How does a binder grip a surface where greasy side chains on β-strands lie beside acidic residues and the polar backbone of loops? That is the problem posed by this ACT domain-containing protein from Steroidobacteraceae, and the binder facing it is a nanobody.

Target sequence: MQVGNAAALRLKAVVEADPGALVRVLQFFQARNLIPRSVASERLGDEYLQIQIELDPTELADDGFRIVVSKINELPIVLAAVACD

Starting nanobody: QVQLQESGGGLVQAGDSLRLSCAASGRTISSYHMGWFRQAPGKEREFVAASADFTFLADSVKGRFTISRNNAKNTVYLQMNSLKPEDTAVYYCVALERRGGGSPVSGDRERYWGQGTQVTVSS

Structure prediction before any mutation:
Amino acid sequence: MQVGNAAALRLKAVVEADPGALVRVLQFFQARNLIPRSVASERLGDEYLQIQIELDPTELADDGFRIVVSKINELPIVLAAVACD
Amino acid sequence: QVQLQESGGGLVQAGDSLRLSCAASGRTISSYHMGWFRQAPGKEREFVAASADFTFLADSVKGRFTISRNNAKNTVYLQMNSLKPEDTAVYYCVALERRGGGSPVSGDRERYWGQGTQVTVSS
């Protein structure tokens, strides 16, 4: 069977660029006992970070991904979080 | 602290346009990242648009919705064109304090929500 062919669940979050911002987003996953498949962070201009996160769908209950995206949007530091592709 | 009041919602037909307004009081909107979220019945609240030093839109509304602000009127707008039944939701204005807005450093910033305005799009 092909390794890595399971569809990943991807989300994108935009936060203000701050030394602690990435850590706070990662703490969200720590609190939920989720280990992201991947995490990528890049600057958007001078003031923002874009953080892309891939999750393994086998580690989430039904509707679990939609709930994760909704809950990330509730974090005070997060401007926006959306599901991708 | 800032207080937000949305207006401009209503019942419209698919293909119509609406403009939502979010009037802010207590603080100037120039101190905040402003945005719009929406929530359909039985669904989670979802991001629609944000206005900061640049504009960020959800993929589902890109090309149809535009966010703007008028600092003199302390008001943020959401222009919604080519409305679809799936745009039916309560629309909430949101304000997130900018780094230089008098709040402590990262993680201590407050997020403020309006009361919401209903948009219903019939086919």

Every structure and outcome here comes from computer modelling, with nothing measured. Numbering is sequential along each chain rather than following an antibody scheme. Each trial alters the nanobody and is compared with the working design, the best version so far.

## Trial 1: Position 33

Q: His33 in CDR1 hydrogen-bonds to the target's Glu16 and Tyr48 and leans on Leu79. Hypothetically, would p.His33Met make binding worse or better?

A: Worse, the prediction says. No reliable binding arrangement emerges, perhaps because flexible methionine cannot replace a flat ring here. His33 stays.

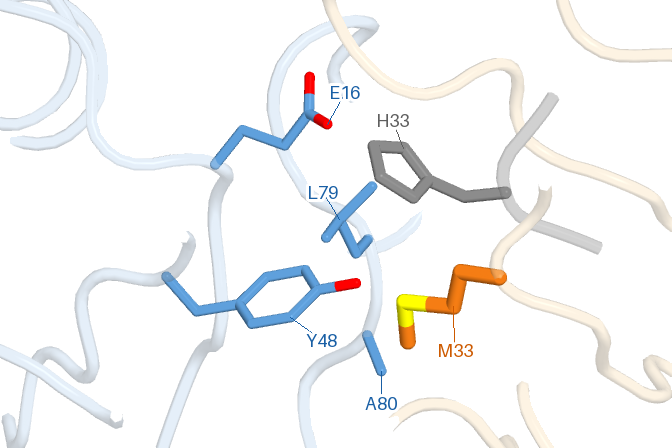
p.His33Met near target Glu16, Tyr48 and Leu79, with the old side chain gray, the new one orange and target residues blue. Here and below, any dashes link polar atoms that lie close in one sampled model; the description keeps to bonds found in a majority of the models.

## Trial 2: Positions 54 and 56

Q: In CDR2, Phe54 rests against the target's Leu44 and Tyr48, and Phe56 against Lys12, Val14 and Ala80. Can p.Phe54Arg with p.Phe56Gly be regarded as beneficial?

A: No, the pair is predicted to be inconsequential and is not kept. The nanobody shifts: Arg54 forms a salt bridge with target Asp46, while Gly56 makes little contact. New interactions may offset the lost aromatic packing.

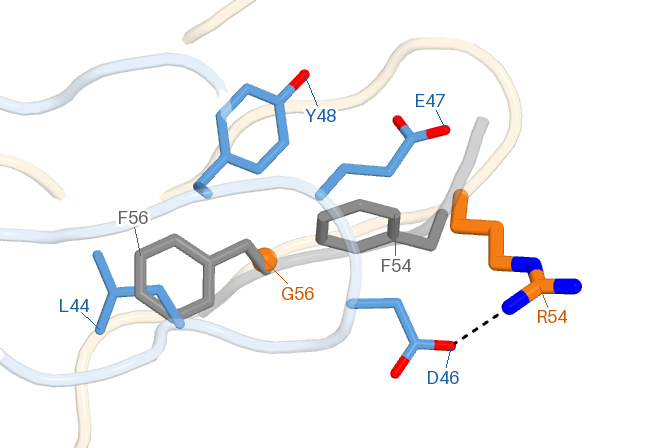
p.Phe54Arg and p.Phe56Gly near target Leu44, Asp46, Glu47 and Tyr48, with the old binder overlaid on the new pose.

## Trial 3: Position 109

Q: Arg109 in CDR3 forms a salt bridge with the target's Glu16. Is p.Arg109Gly favourable or unfavourable?

A: Neither; it looks neutral in the model. Glycine only grazes target Pro76, so the bridge seems dispensable, possibly because water competes for such charges. Arg109 remains.

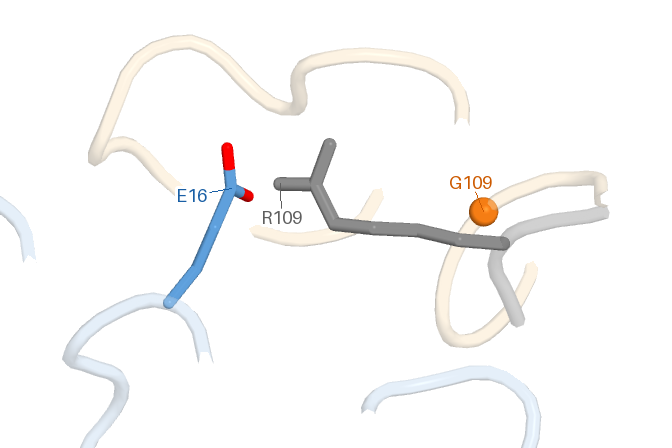
p.Arg109Gly beside target Glu16.

## Trial 4: Positions 53 and 54

Q: In CDR2, Asp53 sits near the target's like-charged Glu47 and makes a backbone hydrogen bond with Tyr48, which Phe54 also contacts. Can you tell whether p.Asp53Arg with p.Phe54Tyr damages the interface?

A: Yes, predicted binding suffers, and the pair is dropped. Arginine might seem a natural partner for Glu47, but the model finds no convincing placement. Either substitution could be responsible.

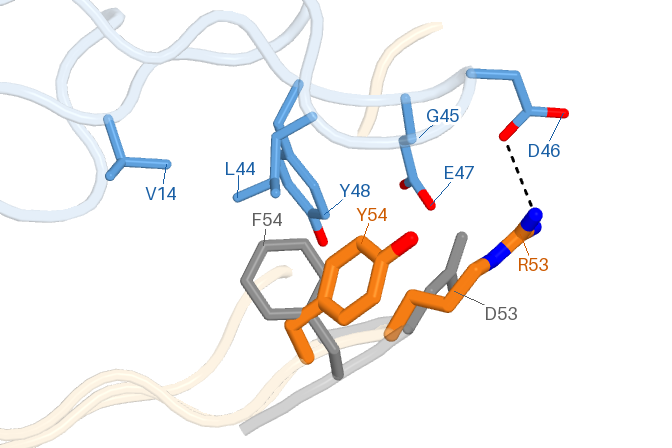
p.Asp53Arg and p.Phe54Tyr near target Leu44, Glu47 and Tyr48.

## Trial 5: Positions 33 and 96

Q: His33 hydrogen-bonds to the target's Glu16 and Tyr48, while Leu96 in CDR3 brushes Pro76, Val78 and Leu79. Should p.His33Phe with p.Leu96Ser be considered a gain-of-binding variant?

A: No, computed binding is neutral, so neither is adopted. Phe33 lies against target Tyr48, Leu79 and Ala80, and Ser96 contributes little contact. Given methionine's result, a ring may matter more than hydrogen bonding at 33, though the second substitution clouds the comparison.

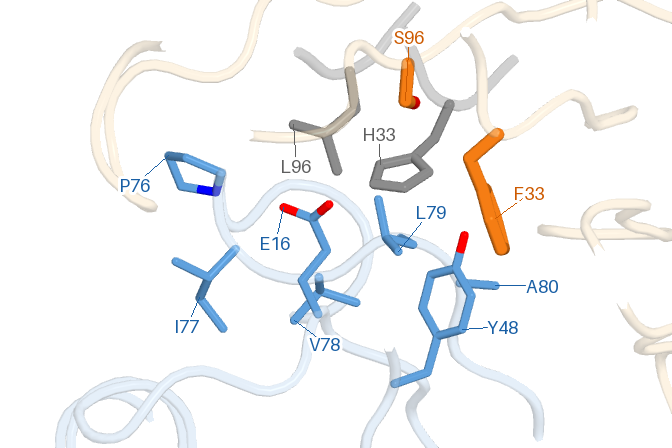
p.His33Phe and p.Leu96Ser near target Glu16, Tyr48, Leu79 and Ala80.

## Trial 6: Position 53

Q: Asp53 touches the target's Tyr48 and holds its negative charge near Glu47. Would p.Asp53Ser make binding worse or better?

A: Neither, by prediction. Serine hydrogen-bonds to Glu47 and still touches Tyr48, but loses the backbone bond to it. The trade may be even, or the repulsion mild. Asp53 stays.

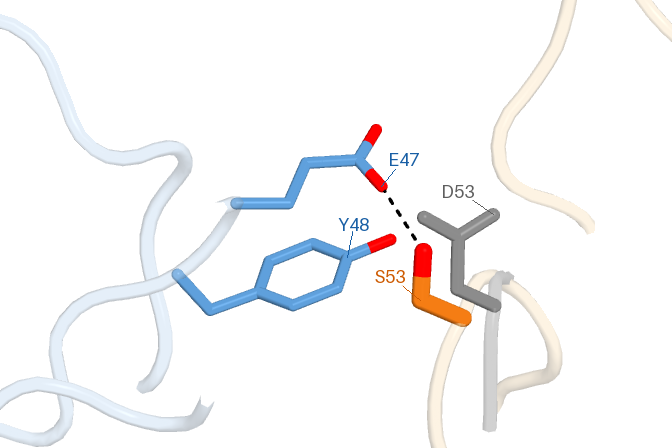
p.Asp53Ser beside target Glu47 and Tyr48.

## Trial 7: Positions 99 and 105

Q: In CDR3, Arg99 makes a backbone hydrogen bond with the target's Glu16, and Val105 skims Asp18. Can p.Arg99Lys with p.Val105Tyr be regarded as beneficial?

A: No, the modelled effect is inconsequential. Lys99 keeps the backbone bond and adds a salt bridge to Asp18, while Tyr105 finds no lasting partner. Again a charge pair seems to count for little, and both are set aside.

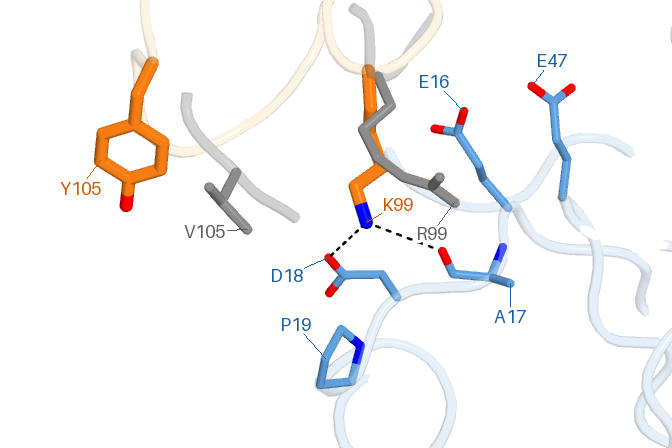
p.Arg99Lys and p.Val105Tyr near target Glu16, Ala17 and Asp18.

## Trial 8: Positions 106 and 107

Q: Ser106 and Gly107 in CDR3 only just reach Arg24 on a target helix. Is p.Ser106Gln with p.Gly107Arg favourable or unfavourable?

A: Neither; the pair is computed to be neutral. The new side chains hold no consistent contact, probably staying in solvent, and are not retained.

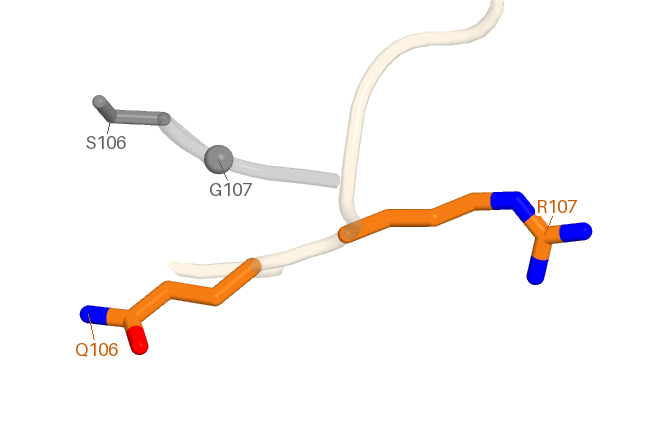
p.Ser106Gln and p.Gly107Arg, with the old binder overlaid on the new pose and no target residue close enough to draw.

## Trial 9: Positions 106 and 107 again

Q: Starting from the same faint contacts with target Arg24, does p.Ser106Arg with p.Gly107Trp damage the interface?

A: No, predicted binding holds. Trp107 settles against target Gly20, Arg24 and Ile77, while Arg106 has no stable partner. The extra contact brings no evident gain, so the working design stands.

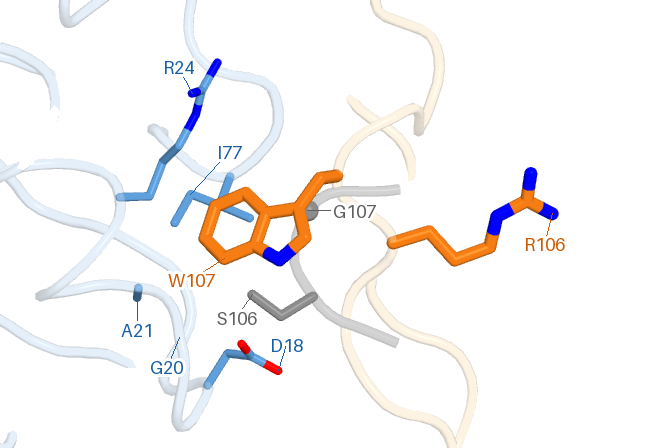
p.Ser106Arg and p.Gly107Trp near target Gly20, Arg24 and Ile77.

## Trial 10: Position 52

Q: Ala52 in CDR2 touches the target's Tyr48. Should p.Ala52Leu be considered a gain-of-binding variant?

A: Yes, it gains predicted binding and joins the working design. Leucine contacts both Tyr48 and Leu79, plausibly filling a hydrophobic gap that alanine leaves open. Nearby, the nanobody's Asp53 gains a hydrogen bond to Tyr48 as His33 loses one.

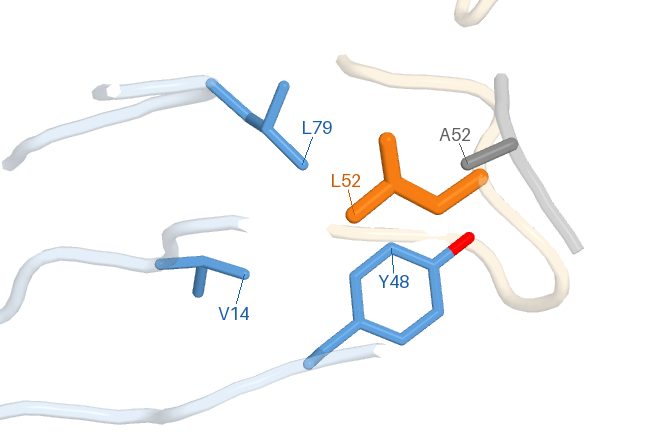
p.Ala52Leu among target Val14, Tyr48 and Leu79.

## Trial 11: Position 99

Q: Arg99 now forms salt bridges with the target's Glu16 and Asp18, alongside its backbone bond to Glu16. Would p.Arg99Met make binding worse or better?

A: Neither is predicted. Methionine gives up the bridges but keeps the backbone bond and packing with Glu16, suggesting that the charge is optional. Arg99 is retained.

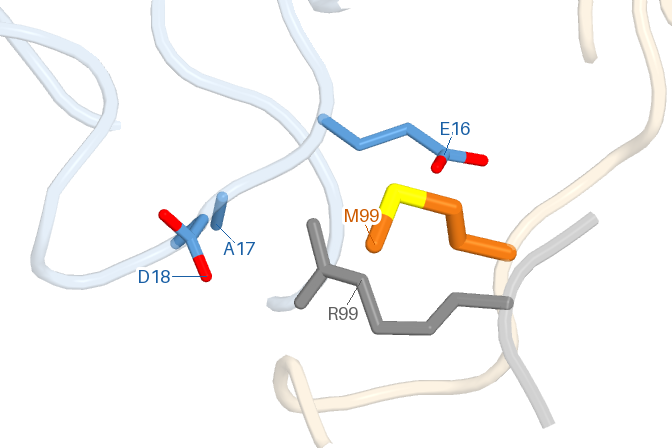
p.Arg99Met beside target Glu16, Ala17 and Asp18.

## Trial 12: Position 52 again

Q: Leu52 nestles against the target's Tyr48 and Leu79. Can p.Leu52Arg be regarded as beneficial?

A: No, it is predicted to be strongly detrimental, with no credible complex found. Burying a long, charged side chain among hydrophobic neighbours is probably too costly. Leu52 stays.

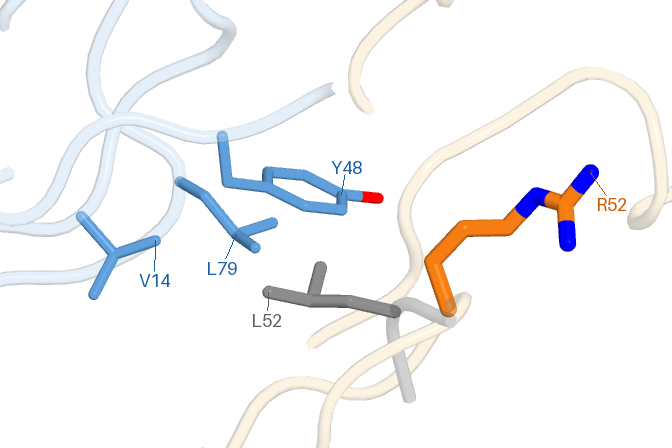
p.Leu52Arg among target Val14, Tyr48 and Leu79.

## Trial 13: Position 106

Q: Ser106 has no persistent target contact in the working design. Is p.Ser106Ile favourable or unfavourable?

A: Neither; it looks neutral in the model and is not adopted. Isoleucine meets target Asp18, Gly20, Arg24 and Ile77. As with Trp107, covering this patch appears to earn little.

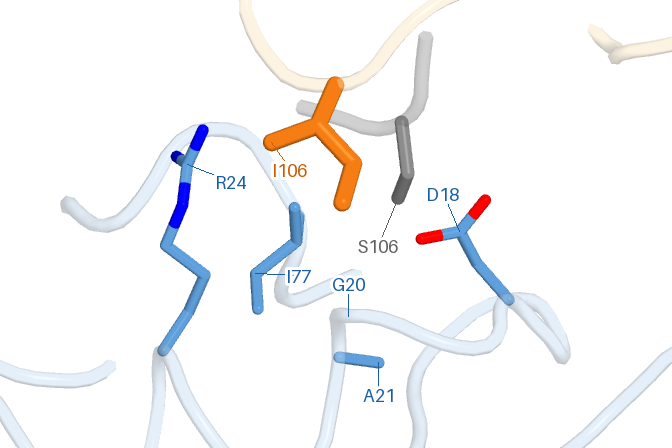
p.Ser106Ile near target Asp18, Gly20, Arg24 and Ile77.

## Trial 14: Side-chain length at 52

Q: Leu52 spans the target's Tyr48 and Leu79. Can you tell whether p.Leu52Val damages the interface?

A: Yes, binding is expected to suffer. Valine keeps Tyr48 but, like alanine, falls short of Leu79. The position seems to need reach as well as hydrophobicity, and leucine remains.

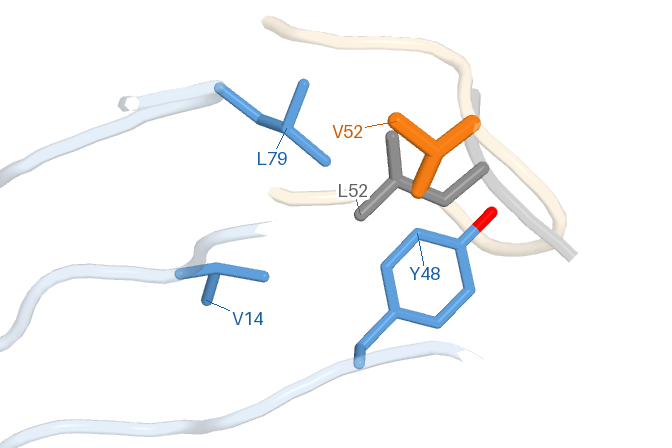
p.Leu52Val among target Val14, Tyr48 and Leu79.

## Trial 15: Positions 96 and 106

Q: Leu96 now rests on the target's Leu79, while Ser106 lacks a regular partner. Should p.Leu96Lys with p.Ser106Pro be considered a gain-of-binding variant?

A: Yes, it gains binding in the prediction, and both enter the working design. Lys96 hydrogen-bonds to the backbone of target Pro76, Pro106 brushes Asp18 and Arg24, and the nanobody's Arg111 loses its bond to target Val78. Lysine may anchor CDR3 and proline may stiffen it, but their contributions cannot be separated.

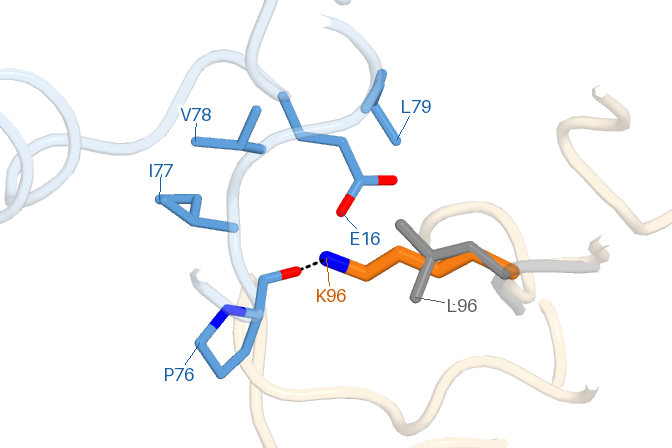
p.Leu96Lys near target Glu16, Pro76 and Leu79.

## Trial 16: Position 111

Q: Arg111 in CDR3 hydrogen-bonds to the backbone of the target's Asn73. Would p.Arg111Lys make binding worse or better?

A: Better, as modelled, and it is carried forward. Lysine bonds to the backbone of target Asn73, Leu75 and Val78 and lies against Pro76. Its compact ammonium group probably fits among the carbonyls where this helix runs into a loop better than arginine's broad, flat tip.

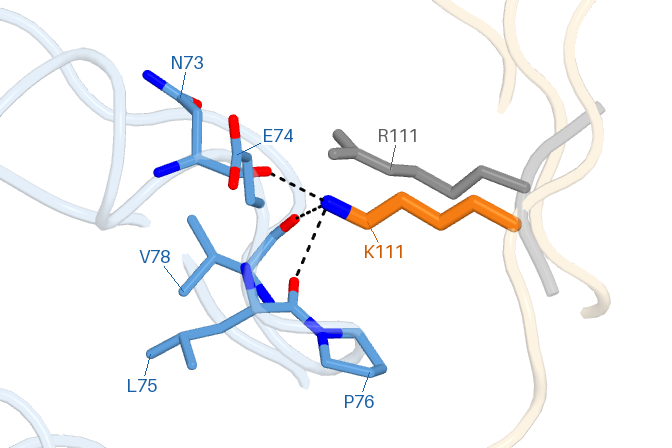
p.Arg111Lys near target Asn73, Leu75, Pro76 and Val78.

## Trial 17: Position 56

Q: Phe56 covers the target's Lys12, Val14, Ala80 and Val82. Can p.Phe56Tyr be regarded as beneficial?

A: No, it is computed to be inconsequential. Tyrosine keeps only Val14 and Ala80, and its hydroxyl finds no hydrogen bond. The position seems tolerant, and Phe56 stays.

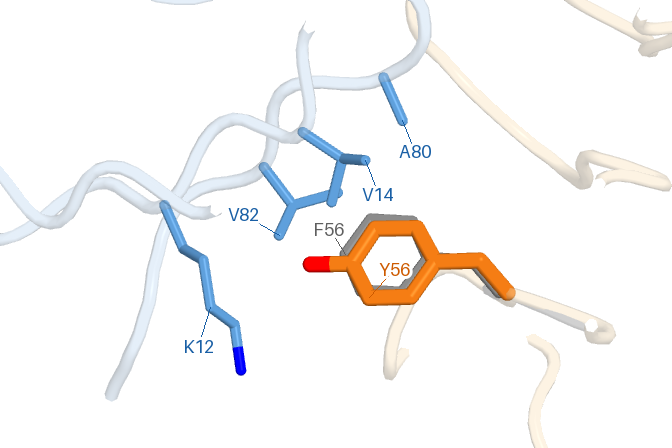
p.Phe56Tyr near target Lys12, Val14, Ala80 and Val82.

## Trial 18: Position 54

Q: Phe54 sits against the target's Tyr48. Is p.Phe54Arg on its own favourable or unfavourable?

A: Strongly unfavourable in the prediction, which yields no dependable pose, so Phe54 remains. Arginine was tolerated in trial 2 alongside Gly56, in an earlier design that shifted position. That adjustment may be unavailable here, leaving the lost ring uncompensated.

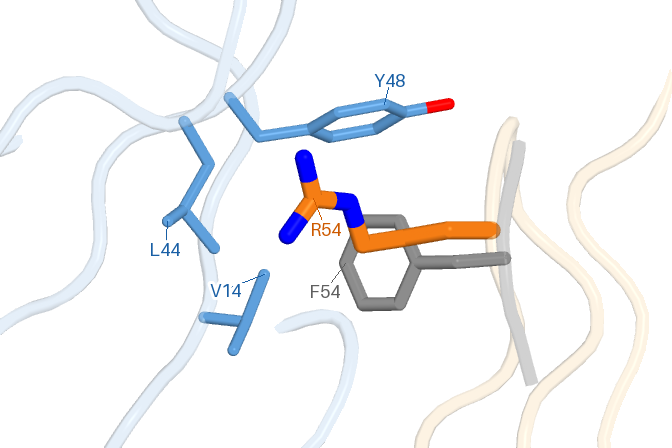
p.Phe54Arg near target Val14, Leu44 and Tyr48.

## What the target wants

The best design carries p.Ala52Leu, p.Leu96Lys, p.Ser106Pro and p.Arg111Lys. It is predicted to bind far better than the starting nanobody, with moderate confidence in the modelled interface.

Final nanobody: QVQLQESGGGLVQAGDSLRLSCAASGRTISSYHMGWFRQAPGKEREFVAASLDFTFLADSVKGRFTISRNNAKNTVYLQMNSLKPEDTAVYYCVAKERRGGGSPVPGDREKYWGQGTQVTVSS

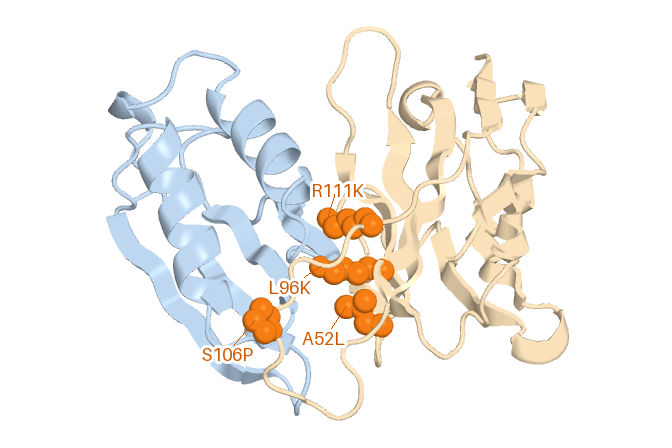
The whole final complex, with the target pale blue, the binder pale orange and side chains that differ from the start as orange spheres.

The predictions favour snug cover of the target's Tyr48 and Leu79: leucine at binder position 52, supported by rings at 33 and 54. Binder Phe56 and framework Phe47 extend that cover over target Ala80 and Val82. They also favour lysine at 111, bonding to the target backbone between Asn73 and Val78, and Lys96 with Pro106 as a pair.

Extra bulk at binder positions 106 and 107 brings no predicted gain, and the salt bridges from 99 and 109 each appear expendable. The predictions argue against methionine at 33, valine or arginine at 52, arginine alone at 54, and Arg53 combined with Tyr54.